Interviewer: How does a binder grip a surface where greasy side chains and exposed backbone lie among charges? That is the problem at this site on a response regulator from Shumkonia mesophila.

The target is: MMSQGKTPSTSRNGPVVLVVEDDAAVREATIWVLHVFGYATREAENGPAALEMLAASPEIAVLFSDVMMPKGMSGIELTQQALLRRPDLKVLLTTGYSQADIDLSRLARDDIRLIIKPYSNDDLEAALKAMLGA

The starting nanobody is: EVQLVESGGGLVQPGGSLRLSCTTSTSMSNIRLIGWYRQAPGKQRELVASILASGGPIYADSMKGRFTISRDNARNTVFLEMNNLTTEDTAVYYCNAWVRVAPVIYNNYWGQGTQVTVSS

Here is the predicted structure of the unmutated complex.
Amino acid sequence: MMSQGKTPSTSRNGPVVLVVEDDAAVREATIWVLHVFGYATREAENGPAALEMLAASPEIAVLFSDVMMPKGMSGIELTQQALLRRPDLKVLLTTGYSQADIDLSRLARDDIRLIIKPYSNDDLEAALKAMLGA
Amino acid sequence: EVQLVESGGGLVQPGGSLRLSCTTSTSMSNIRLIGWYRQAPGKQRELVASILASGGPIYADSMKGRFTISRDNARNTVFLEMNNLTTEDTAVYYCNAWVRVAPVIYNNYWGQGTQVTVSS
């Protein structure tokens, strides 16, 4: 048990969300928001790291990834590989309005949701609640 | 709940043509991407053609020149014109759409499918 007087953060016990985001500042901000909403988190900076995390952490319930990521593996490719390994995983993808439309044809699946940038914290919470049945 | 309803499938001889229709229960203004996929016996479901909210069609490479996707926004309908059919085109054809269900949130929906059979 952590003392409030000596520990600046609060642990989260809700469903575990894997946040995949290459920009460290954006990733940190997203994780902070998810903790406020009561979710536990894991993080990865790219697709390959995300796949390693999924293999190591079966408790991960949701993959939250950007579609457009540098260094080879897009969020589309990550999602395809993740669902091969973890068919019950819930996937939330984020992208800009005009981005990745061609790649979305490769992900015609009703177990994936898409949230368009820019989104508010309330939009993110609503999407996750709908996916997780909260 | 958004529904997609396919029609126009049937039996046709090789070299023949069919026109598939997919009617949506929502306005086309809520659709980011809508198109056709097919699944032949023993095979994975594959893209045939999609049409973007931003205008242009996307075709699988093997479908170019024979198949044409189009839409009628007033009737909430997307069509697939299939020409010069061969037995390799025998499959169940499914409509699929990415639909805006909240200002920044899209969900994906499948239709029930329509059978296309190309046989002598």

Designer: Its CDR3 loop runs along the target strand from I112 to I116, while CDR1, CDR2 and the framework meet the preceding loop. Numbering is sequential along each chain, not by an antibody scheme. All structures and binding changes here come from a computational model, not from measurement.

Interviewer: Call the best design so far the template. What do L33Q, L52S and N108R do to it?

Designer: Binder L33 rests on target L104 and S105, and L52 on target D101. Binder N108 contacts target A108 and R109, hydrogen-bonding to the latter's backbone. The variant ranks far lower. The arginine finds backbone bonds at target L107 and R109, but Q33 only grazes its partners and S52 has no steady contact. Lost leucine packing may contribute.

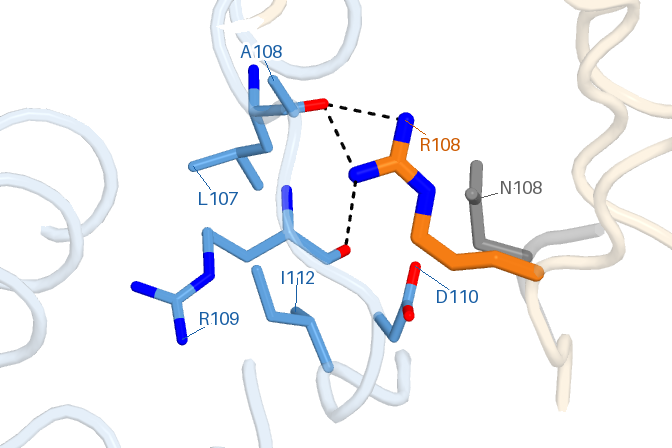
N108R beside target L107 to D110, with the old side chain gray, the new one orange and target residues blue. In every panel, a dashed line is a polar contact in that particular model; only those that persist from model to model count as bonds in the text.

Interviewer: What about V104R with Y106K?

Designer: These CDR3 residues pair with the target backbone at I116 and L114, respectively, and cover the strand's nonpolar side chains. The mutations are predicted to weaken binding greatly. No reliable pose emerges, though two positive charges plausibly suit that greasy surface poorly.

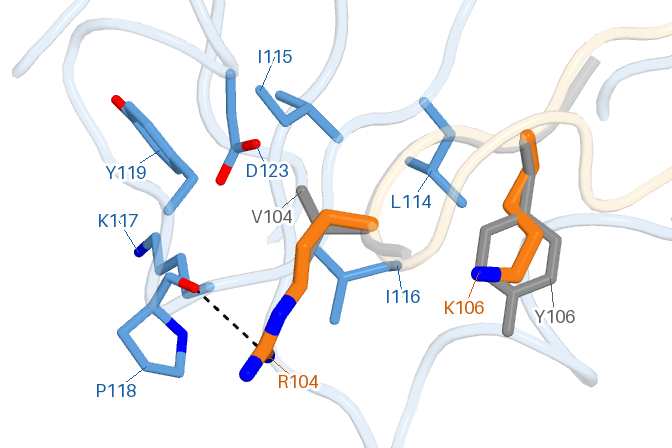
V104R and Y106K with target L114, I115, I116 and D123.

Interviewer: And I105V, between them?

Designer: Binder I105 lies against target I115 and helix residue A127. The ranking is essentially unchanged, so the template keeps isoleucine. Valine reaches both partners, suggesting that the extra carbon adds little.

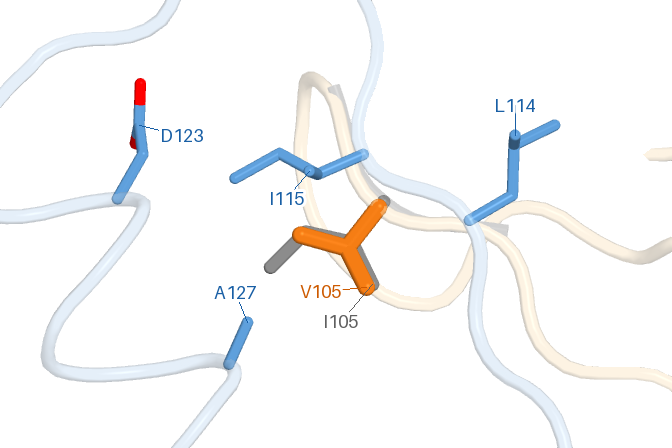
I105V near target I115 and A127.

Interviewer: How do R32L, A53R and N107D fare?

Designer: In CDR1, R32 forms a salt bridge with target D101 and bonds to the backbone of G96, Y97 and Q99. In CDR2, A53 has no steady partner, and in CDR3, N107 hydrogen-bonds to target R113. The combination is predicted to strengthen binding and becomes the template. L32 makes only glancing contacts, but R53 bonds to target Y97 and D107 forms a salt bridge with R113. These gains may outweigh the lost bonds, though this variant cannot apportion credit.

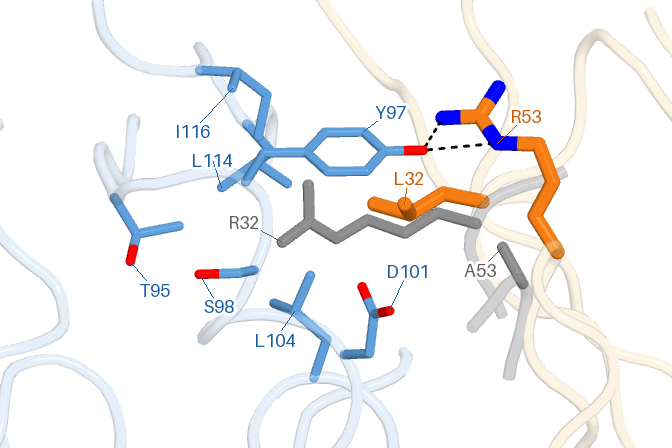
R32L and A53R near target Y97, D101 and L104.

Interviewer: What happens with L32P, L52Y and N108D?

Designer: Binder L32 brushes target Y97, D101, L104 and L114, while L52 meets target D101 and N108 bonds to the target's R109 backbone. This set is predicted to destabilize the complex severely. Without a dependable pose, contacts cannot say why.

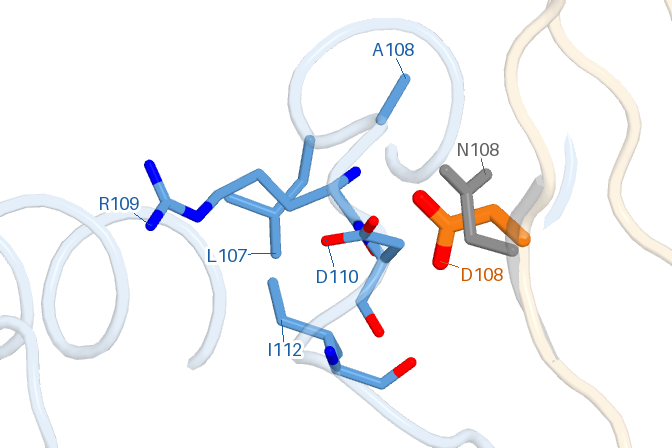
N108D near target A108, R109 and D110, with the variant laid onto the template's pose.

Interviewer: And W98L alone?

Designer: W98, in CDR3, nestles against target L107, I112 and L114. Leucine ranks much lower. It only skims target L104 and L114, so it is probably too small to span the hydrophobic patch between loop and strand.

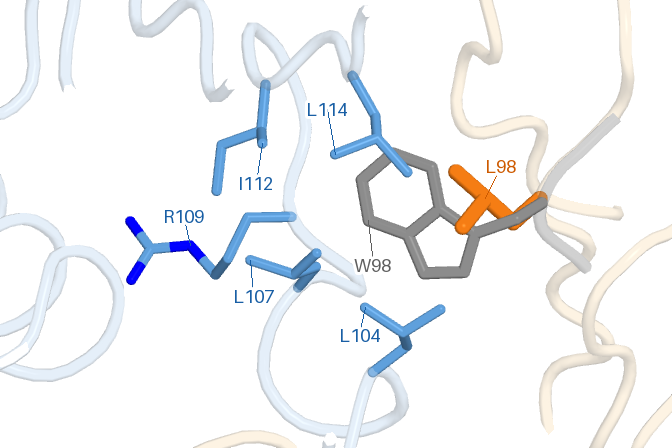
W98L among target L104, L107, I112 and L114.

Interviewer: What does I105F do?

Designer: In this template, binder I105 touches target R113, I115, A126 and A127. The mutation is predicted to weaken binding. The ring gains target D123 and loses R113, leaning toward the helix. Since valine is tolerated, a compact, branched side chain may fit better between strand and helix.

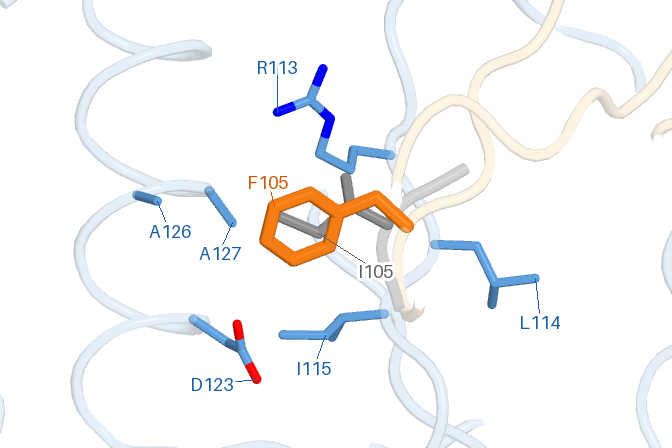
I105F with target R113, I115, D123, A126 and A127.

Interviewer: How about L32G, S50G and N108D?

Designer: Binder L32 has its light contacts, S50 in CDR2 grazes target S105, and N108 holds the target's R109 backbone. The variant falls far down the ranking, with no trustworthy pose. Glycines could loosen the binder, and aspartate cannot donate a hydrogen bond as asparagine can, but neither explanation is isolated.

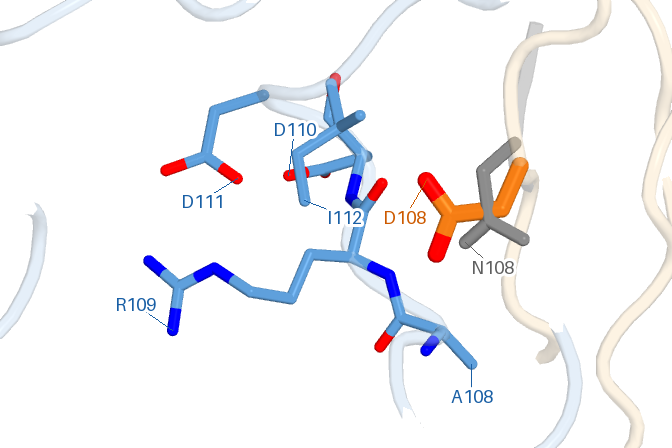
N108D near target R109, D110 and D111, with the variant superposed on the template's pose.

Interviewer: What about P103R?

Designer: P103 sits in CDR3 with no lasting target contact. Arginine is predicted to stabilize the complex and joins the template. It forms a salt bridge with D123 on the target helix, probably helping by adding a charge pair at a previously idle position.

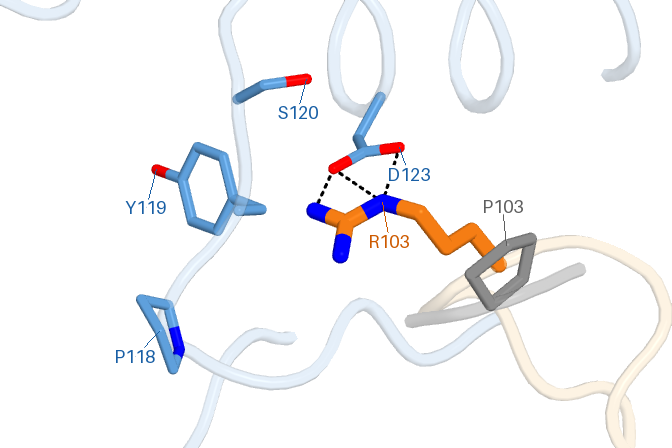
P103R near target Y119, S120 and D123.

Interviewer: And N108I?

Designer: Binder N108 now contacts target A108, R109 and D110, still with its backbone bond. Isoleucine ranks lower. It retains only packing against R109, and binder N96 and W98 also lose contacts with the target loop. The amide seems to help seat that loop.

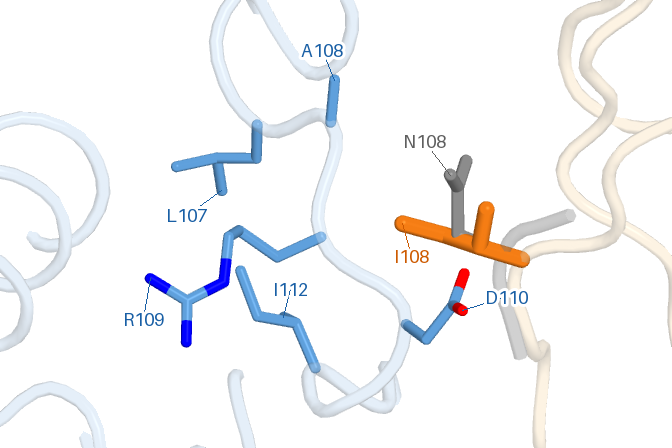
N108I beside target A108, R109 and D110.

Interviewer: What comes of W98F with V104F?

Designer: Binder W98 bonds to the target's L104 backbone and touches L104, L107, I112 and L114. Binder V104 lies on target I115, I116, Y119 and D123. The pair is predicted to weaken binding sharply. F98 loses the hydrogen bond and the strand contacts, while F104 keeps its backbone pairing but shifts toward target P118. Either could loosen the grip on the strand.

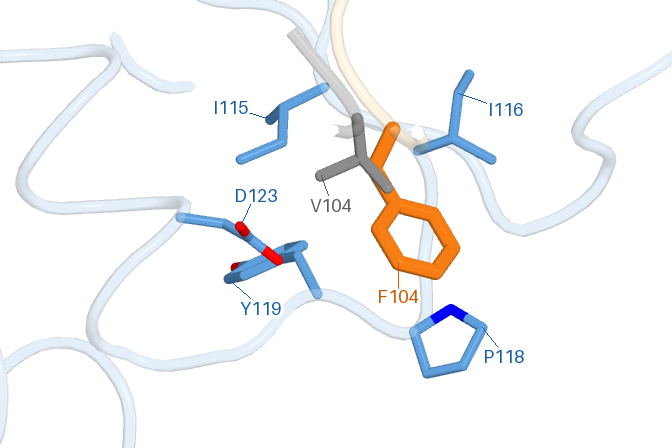
V104F near target I115, I116 and P118.

Interviewer: And I58V, W98F and R103E together?

Designer: I58 in CDR2 brushes target D101, W98 fills the hydrophobic patch, and R103 pairs with target D123. This variant ranks far below the template. Neither V58 nor E103 holds a contact, and F98 touches only target I112. Reduced packing and a negative charge near D123 are both plausible costs.

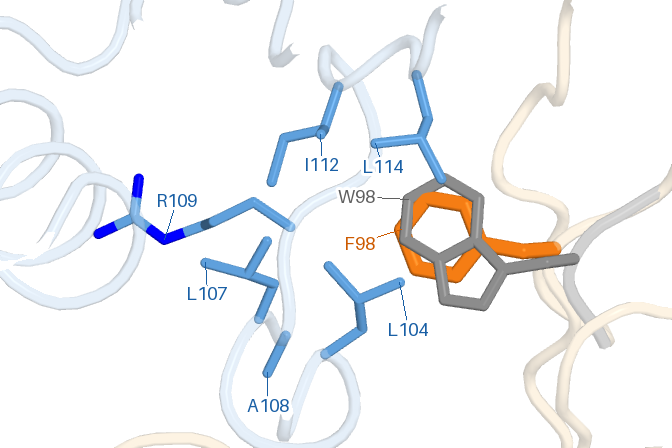
W98F among target L104, L107, I112 and L114.

Interviewer: How does a variant with L52T and D107N compare?

Designer: Binder L52 leans on target D101, and D107 pairs with target R113. The mutations are predicted to destabilize the complex. Threonine still reaches D101, whereas asparagine replaces the salt bridge with a hydrogen bond and packing. The lost charge may matter, though this variant cannot separate the two mutations.

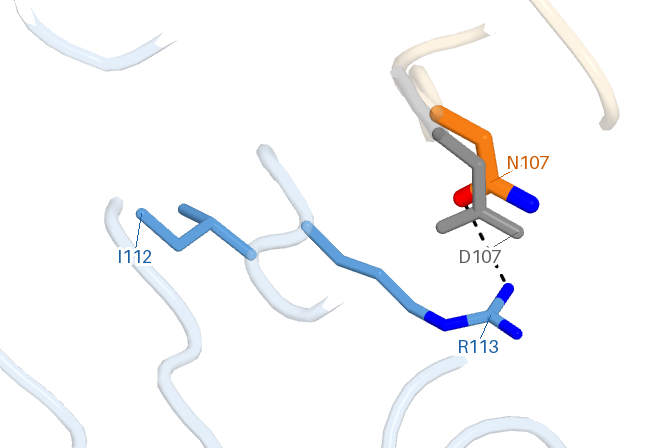
D107N beside target I112 and R113.

Interviewer: What do L33M, R103W and N108Q do?

Designer: Binder L33 covers target L104 and S105, R103 pairs with target D123, and N108 bonds to the target's R109 backbone. The set is predicted to weaken binding. Methionine keeps both contacts and glutamine bonds to the target backbone at L107 and R109, but W103 finds no steady partner. The missing salt bridge may contribute, as may contacts lost by binder L32, N96 and W98.

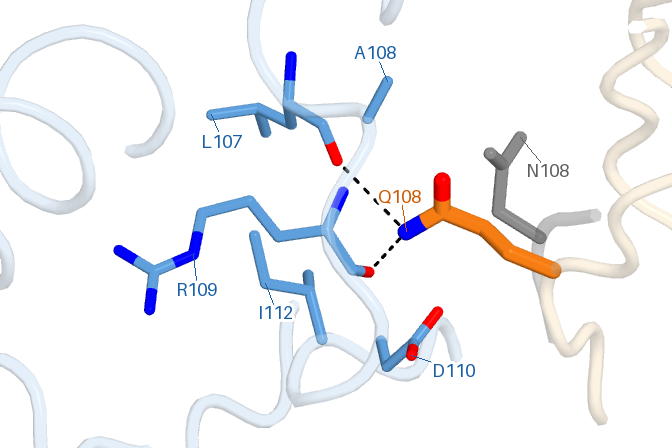
N108Q beside target L107, A108 and R109.

Interviewer: What about D107N by itself?

Designer: In the template, binder D107 forms its salt bridge with target R113. The variant ranks lower. Asparagine again hydrogen-bonds to the arginine and rests against it, but a neutral amide apparently cannot match a carboxylate there. This supports a contribution from N107D in the earlier variant with R32L and A53R.

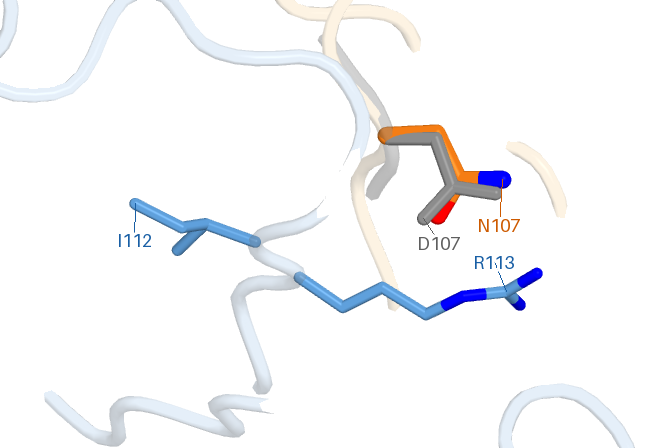
D107N with target I112 and R113.

Interviewer: And G56I with A102S?

Designer: Neither G56 in CDR2 nor A102 in CDR3 steadily touches the target. The variant ranks higher and becomes the template. The new residues make no steady contact either. Elsewhere, binder S54 gains a hydrogen bond to target D101 and I58 meets target D103, while W98 loses its backbone bond. The effect may be indirect, and the contacts do not clearly explain it.

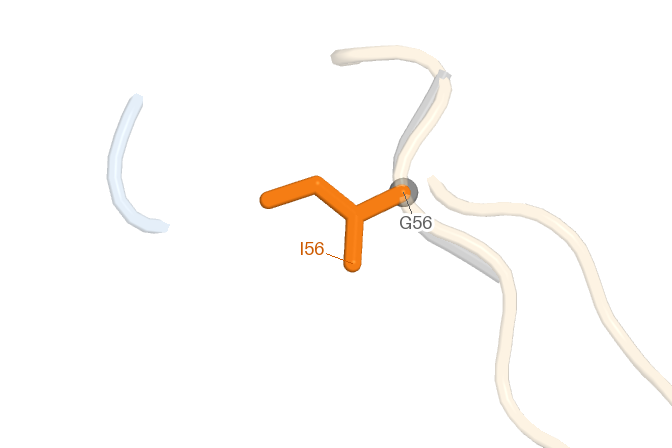
G56I, with the old binder laid onto the new pose and no target residue close enough to draw.

Interviewer: Which design is best overall?

Designer: This one, carrying R32L, A53R, G56I, A102S, P103R and N107D. It ranks far higher than the start, and its interface is confidently predicted.

Its sequence is: EVQLVESGGGLVQPGGSLRLSCTTSTSMSNILLIGWYRQAPGKQRELVASILRSGIPIYADSMKGRFTISRDNARNTVFLEMNNLTTEDTAVYYCNAWVRVSRVIYDNYWGQGTQVTVSS

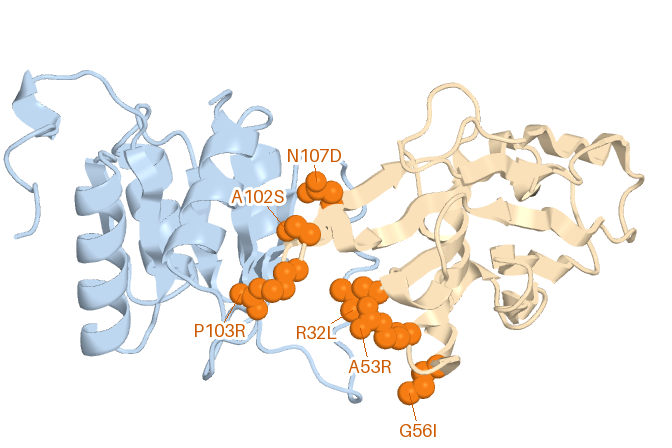
The final complex, with the target pale blue, the binder pale orange and side chains that differ from the start as orange spheres.

Interviewer: What does this target want from a binder?

Designer: The predictions favor a CDR3 that pairs with the target strand and covers it with hydrophobic side chains: V104, Y106, and isoleucine or valine at 105. They favor the large ring of W98 between strand and loop, and complementary charges on the flanks, with R103 facing target D123 and D107 facing target R113. Along the target loop, they favor keeping the amide of binder N108 and the packing of L33 and L52, though those leucines change only in combinations. They disfavor shrinking 98, putting phenylalanine at 105 or isoleucine at 108, giving up either salt bridge, and placing positive charges at 104 and 106 together.